A binder at this site on chicken peptidyl-prolyl cis-trans isomerase-like 3 faces a mixed surface, where hydrophobic side chains lie among charged groups and exposed backbone. Covering the greasy parts releases water, but any polar group buried along with them needs a new partner.

The target sequence is: MAVTLHTDVGDIKIELFCERTPKTCENFLALCASNYYNGCVFHRNIKGFMVQTGDPLGTGKGGTSIWGKKFEDEFSEYLKHSVRGVVSMANNGPNTNGSQFFITYGKQPHLDMKYTVFGKVIDGLETLDELEKLPVNEKTYRPLNDVHIKDITIHANPFAL

The starting design, a helical minibinder of 82 residues, is: MSEWERALENFLALPEGAPLSRLDIRVLAHVMVQRYMRTGGDREARRFLRQLRKRFSPESAREVERVYRELLRERLEQERRQ

Co-folded model of the target and the binder:
């Protein structure tokens, strides 16, 4: 299963690892299908590290899971922050997953076994390049001009257009 | 078009009449729970289930409804304990 994020700066297509991270993918897909992410900003963007989104409040402090409560991590030795375009859940310590997620700009091994990897970018790396270039606030890493997820397309087949 | 029809369309990569996976069923059921929590009632859920029955099958619609009722009961119980 895959999704396409339609952002202000282009599309990002993400393949989801539903077999190894079934609860995380259920949450993410259900939030997508419920339009929960529509209008969310990329609120934290750190060149060479990652870009973070998925907070409907846009502050970095908000969001909840589809169940209305925090849920457990789903770590796997086969799913690591090993390349650019890894999609992983943000959290505030063990078993505190909600709605926020990030996309890596490169290898980030210090995040392995601390953040649930649940997908990878399979198309739209040029959009990721455009995001990485955006000027940000020096203290908060918030883009100076807000960039939004406009809406999300869900694909039953990751090769669907 | 209602918001739940838009949520269904976001899911419409599947061909008409295709069998729904367990994950598909659960995602659709979650959409129904979210609409119940916003609107306070089952009216839109019944309309949605009729459209699922037409688009996919009576069996698929029954599965989505069963999961919807389970998820809704759990969510309402959770809200009462808070």
């Amino acid at each position: 299963m895959a999704v396409t994020l339609h952002t202000d700066v282009g599309d990002i297509k993400i393949e989801l690892f539903c077999e190894r991270t079934p609860k995380t993918c259920e949450n993410f897909l259900a939030l997508c299908a419920s339009n929960y992410y529509n209008g969310c900003v990329f609120h934290r963007n750190i060149k060479g590290f990652m870009v973070q989104t998925g907070d409907p409040l846009g502050t970095g402090k908000g969001g909840t899971s589809i169940w209305g409560k925090k849920f457990e991590d789903e770590f796997s030795e086969y799913l690591k922050h090993s390349v650019r375009g890894v999609v992983s859940m943000a959290n505030n310590g063990p078993n505190t997953n909600g709605s926020q997620f990030f996309i890596t700009y490169g290898k980030q091994p210090h995040l392995d076994m601390k953040y649930t990897v649940f997908g990878k970018v399979i198309d739209g790396l040029e959009t990721l390049d455009e995001l990485e270039k955006l000027p940000v606030n020096e203290k908060t890493y918030r883009p100076l001009n807000d960039v939004h997820i406009k809406d999300i397309t869900i694909h039953a087949n990751p090769f669907a257009l | 078009m209602s918001e739940w029809e838009r949520a269904l369309e976001n899911f419409l990569a599947l061909p008409e009449g295709a069998p729904l996976s367990r994950l598909d069923i659960r995602v659709l059921a979650h959409v129904m729970v979210q609409r119940y929590m916003r609107t306070g009632g089952d009216r839109e859920a019944r309309r949605f289930l009729r459209q699922l029955r037409k688009r996919f099958s009576p069996e698929s619609a029954r599965e989505v409804e069963r999961v919807y009722r389970e998820l809704l009961r759990e969510r309402l119980e959770q809200e009462r304990r808070q």

All structures and changes in binding described here are computed, not measured at the bench.

At the start, binder helix 2 lays L23, R26, V27, H30, V31 and Q34 against the target, mainly along the helix bearing E26, L29, A30 and A33 and the loop bearing I66 and W67. From binder helix 4, R75 and Q78 reach the same loop, while F11 of helix 1 rests on target I154.

The A13G, P19R, V27I variant is predicted to bind the target better than the starting design, and it becomes the running best. Binder loop positions 13 and 19 make no lasting contact before or after. On helix 2, valine 27 touches target L29, and isoleucine, one carbon larger, also reaches M1. Extra hydrophobic contact is a plausible explanation, though the loop replacements may share the credit.

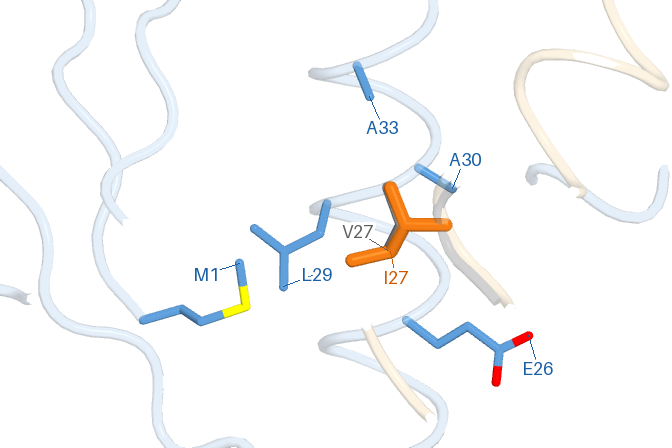
V27I is shown with the old side chain in gray, the new one in orange, and target M1, E26, L29, A30 and A33 in blue. Here and below, any dashes link polar atoms that lie close in one sampled model; only those that persist from model to model count as bonds in the text.

One would expect the N10Q variant to bind more weakly than the running best, though with some doubt, and it is set aside. The longer amide on helix 1 still lies against target I154 and adds a hydrogen bond to the I152 backbone. Elsewhere, binder R6 gains a salt bridge to target D151, while binder L23 loses target C18. These mostly added contacts do not explain the likely decline.

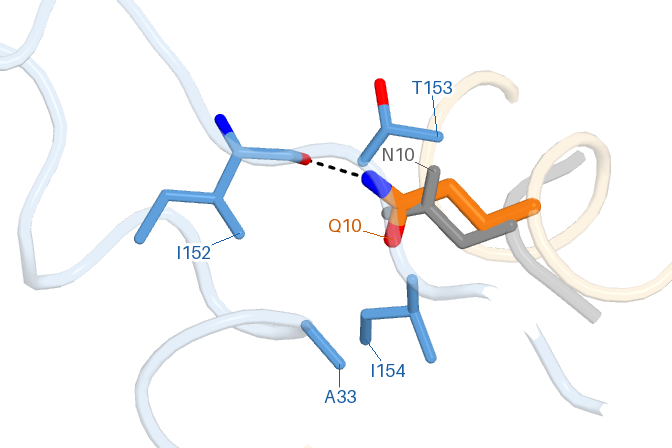
N10Q is shown with target A33, I152, T153 and I154.

Of the running best and the L12D, D24E, V64I, V67I variant, the better predicted binder is the variant, by a small margin, so all four replacements carry forward. Loop residue 12, previously without a stable contact, now pairs its backbone with those of target I154 and A156. Such bonds do not require a carboxylate, so any benefit of aspartate may lie in loop shape. On helix 2, the longer E24 settles against target M1, which aspartate only grazed. Binder positions 64 and 67 stay off the interface, and no single replacement can be credited.

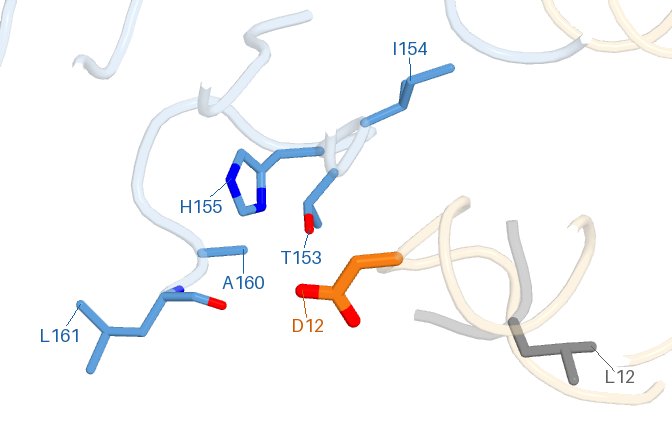
L12D is shown, with the old binder laid onto the new pose, beside target T153, I154, H155, A160 and L161.

The D12I, H30I, Q34L variant is predicted to bind far worse and is dropped. It cannot be placed reliably on the target, so only the old contacts are informative. Binder H30 hydrogen-bonds to target E26 and nestles against A30, I66 and W67, and isoleucine offers neither that bond nor a flat ring. This could be costly, but the replacements at binder D12, with its backbone pairing, and Q34, against target S34 and I66, are suspects too.

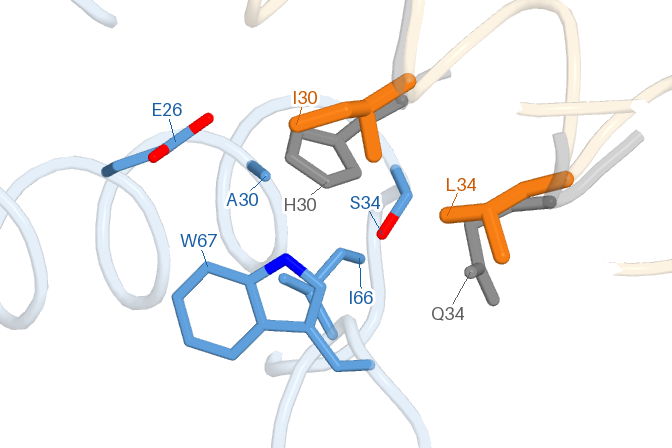
H30I and Q34L are shown with target E26, A30, S34, I66 and W67.

One would expect the D12P, I27V, Q34M variant to bind about as tightly as the running best, which stays. Proline, lacking a backbone NH, gives up the pairing with target I154 and A156 and leans on T153. Valine loses target M1, while methionine covers target S34 and I66 as glutamine did. New hydrogen bonds from binder N10 to the backbone of target C32 and A33 may offset the losses.

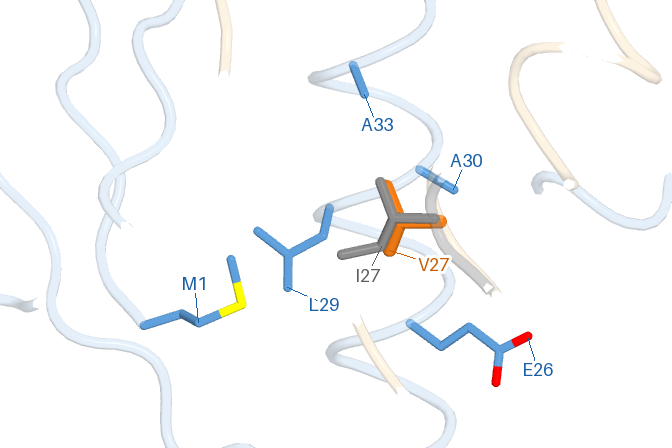
I27V is shown with target M1, E26, L29, A30 and A33.

Between the running best and the F11I, H30F, R35Y variant, the prediction favors the running best, which is retained. Phenylalanine 30 keeps histidine's neighbors but cannot hydrogen-bond to target E26, suggesting that a ring alone is not enough. However, binder residue 11 also loses target M1, and binder L23 loses target C18 and L29, so the blame cannot be assigned cleanly. Binder position 35 has no lasting contact in either form.

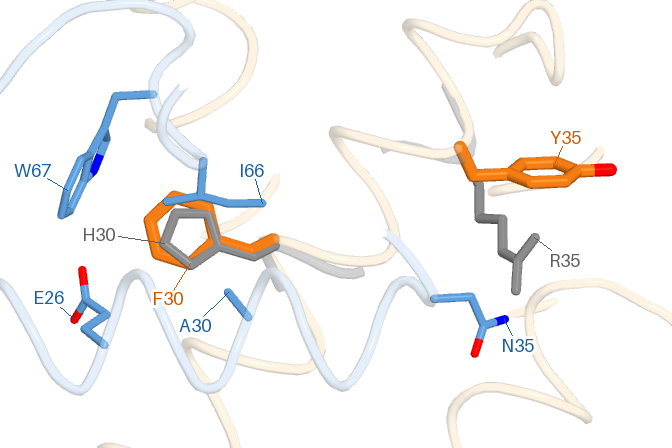
H30F and R35Y are shown with target E26, A30, N35, I66 and W67.

The E16R variant is predicted to bind about equally well and is not adopted. Neither side chain at this binder loop position engages the target, which probably explains why reversing the charge matters so little.

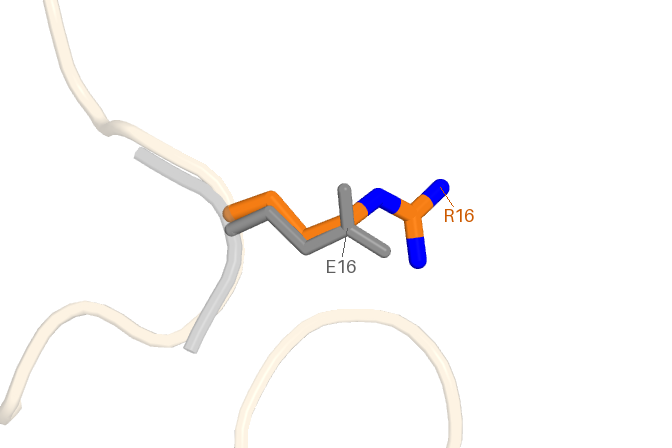
E16R is shown with no target residue near enough to draw.

One would expect the Q78R variant to bind more weakly, although the call is uncertain, and the running best stands. On helix 4, both side chains hydrogen-bond to the backbone of target W67 and lie against K69. Arginine, though, puts a positive charge close to that lysine, and repulsion in this arrangement may be the cost.

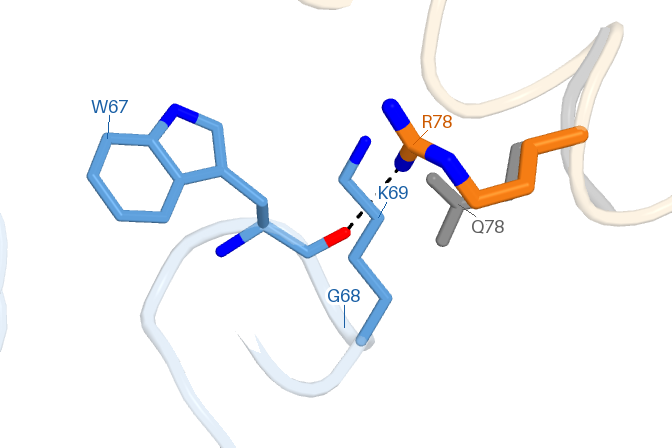
Q78R is shown with target W67, G68 and K69.

Of the running best and the D12E, I27V, Q78R variant, neither is the clearly better predicted binder, so nothing carries forward. Binder E12 preserves the backbone pairing, touches target T153 and hydrogen-bonds to H155, while binder V27 again loses target M1. This time binder R78 bonds to the backbone of target G68 as well as W67, and touches K69 without the close approach of like charges. Gains and losses may cancel, or arginine's penalty may depend on how it sits.

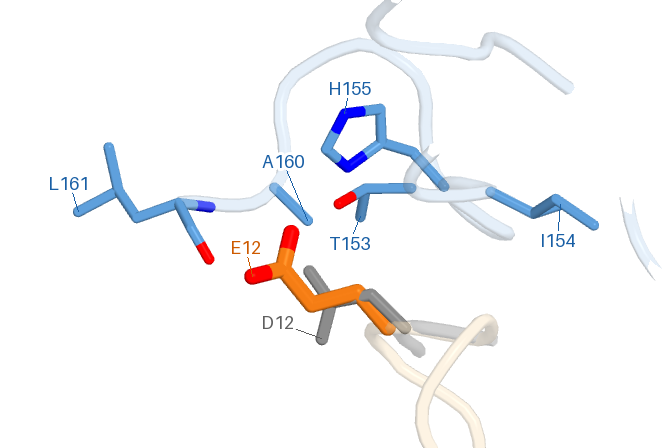
D12E is shown with target T153, I154, H155, A160 and L161.

The Q78A variant binds worse in the prediction and is discarded. Alanine can neither hydrogen-bond to the target W67 backbone nor reach K69. Because this replacement comes alone, it is good evidence that glutamine's hold on the target loop contributes.

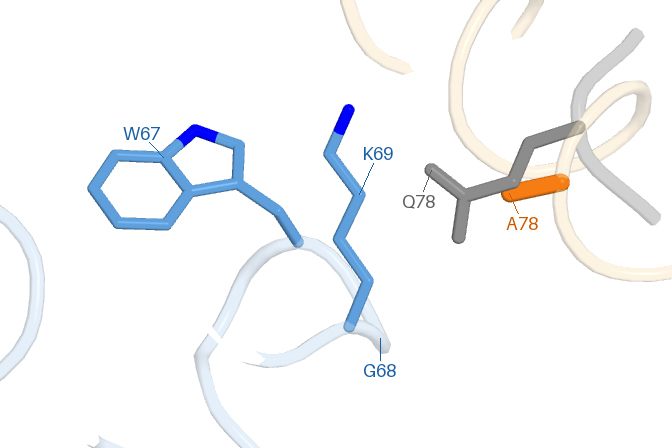
Q78A is shown with target W67, G68 and K69.

One would expect the R75I variant to bind about as tightly as the running best, and arginine stays. Binder R75 rests on target W67, whereas isoleucine only brushes I66 and W67. That packing appears less important than the contacts of binder Q78, one helical turn away.

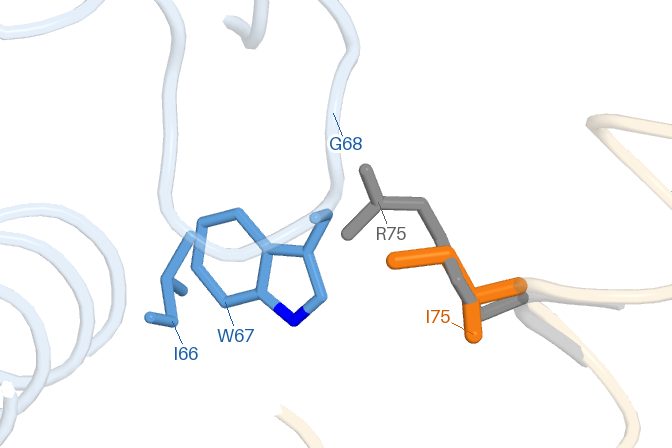
R75I is shown with target I66, W67 and G68.

Set against the A18L, Q34K, A45V variant, the running best is the better predicted binder and remains in place. Binder positions 18, in a loop, and 45, in helix 3, make no consistent contact either way. Lysine 34 keeps target S34 but loses I66. A charge may sit poorly beside that hydrophobic residue, although indirect effects of the other replacements cannot be excluded.

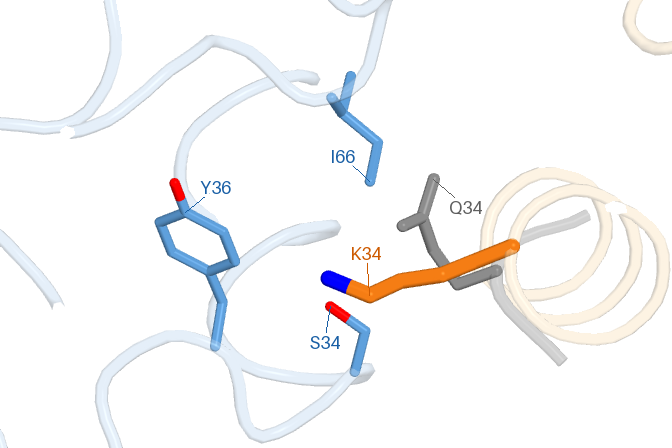
Q34K is shown with target S34, Y36 and I66.

The G13Y variant is predicted to bind slightly better and becomes the running best. Glycine in this binder loop scarcely meets target A156, while tyrosine supplies a broad side chain to cover it. The gain may be small because its neighbors pay for it: binder F11 loses target M1 and I154, and binder N10 trades its backbone bond with I154 for packing.

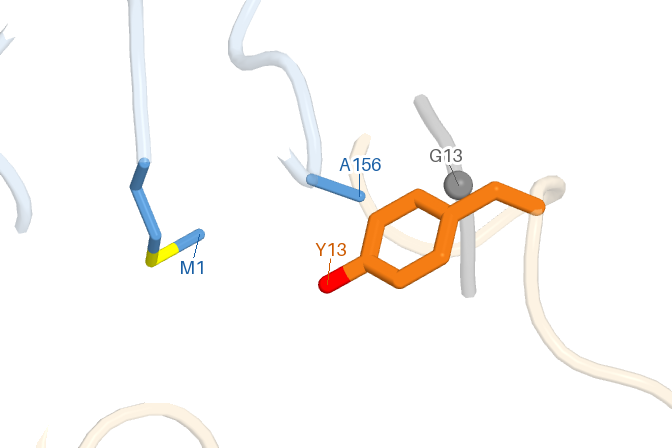
G13Y is shown with target M1 and A156.

One would expect the V31N variant to bind about as tightly as the new running best, so valine is kept. On helix 2, nonpolar contact with target A33 gives way to a hydrogen bond with its backbone. Binder I27 gains target A30, while binder Q34 loses a bond to the target I66 backbone. The exchange seems roughly even.

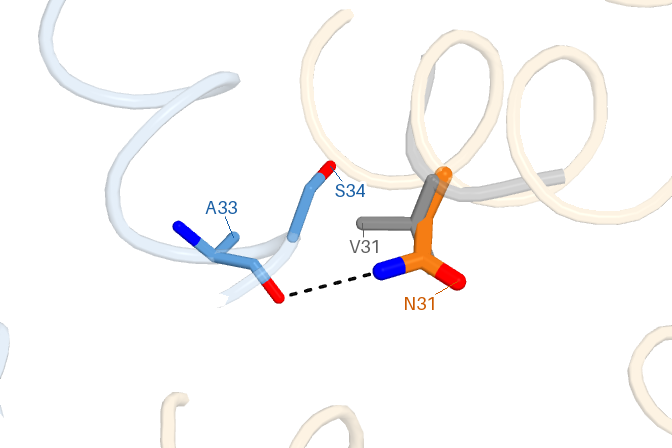
V31N is shown with target A33 and S34.

Of the running best and the Q34Y variant, the variant is the slightly better predicted binder, and it is adopted. Tyrosine gives up glutamine's hydrogen bond to the target I66 backbone, but still lies against S34 and I66 and extends to target Y36. The wider contact made by its ring plausibly repays the lost bond.

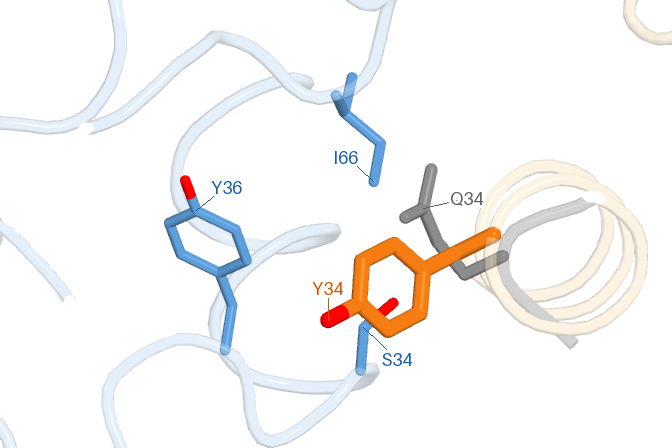
Q34Y is shown with target S34, Y36 and I66.

This last variant is the best overall, with a confidently modelled interface and far better predicted binding than the start. It carries L12D, A13Y, P19R, D24E, V27I, Q34Y, V64I and V67I.

Its sequence is: MSEWERALENFDYLPEGARLSRLEIRILAHVMVYRYMRTGGDREARRFLRQLRKRFSPESAREIERIYRELLRERLEQERRQ

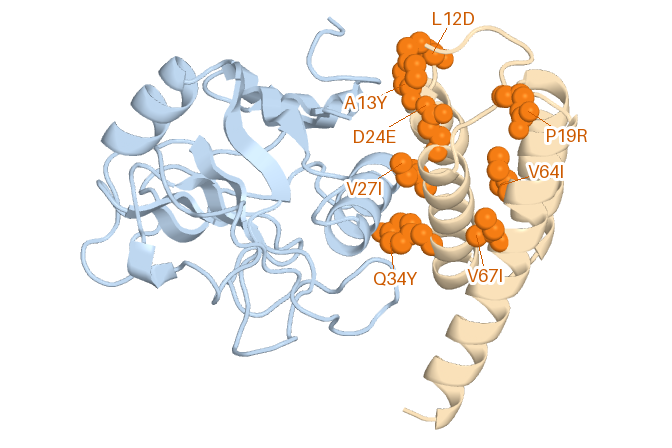
The final complex is shown with the target in pale blue, the binder in pale orange, and side chains that differ from the start as orange spheres.

For this target, the predictions favor an interface carried by binder helix 2. Hydrophobic L23 and I27 cover the patch around target L29, and binder R26 forms a salt bridge with target E26, although positions 23 and 26 were never varied. Histidine suits position 30, apparently because it both packs and hydrogen-bonds to target E26. Position 31 accepts valine or asparagine, and tyrosine has a slight edge at 34.

On the flanks, the predictions favor tyrosine at binder position 13, over target A156, and glutamine at 78, a neutral side chain long enough to bond to the target W67 backbone. Binder positions 16 and 75 tolerate the replacements tried, and the backbone pairing at 12 is not among the final contacts. Avoid alanine at binder position 78, and probably arginine there and glutamine at 10. Be wary also of a nonpolar residue at 30 or lysine at 34, remembering that each was tested only alongside other replacements.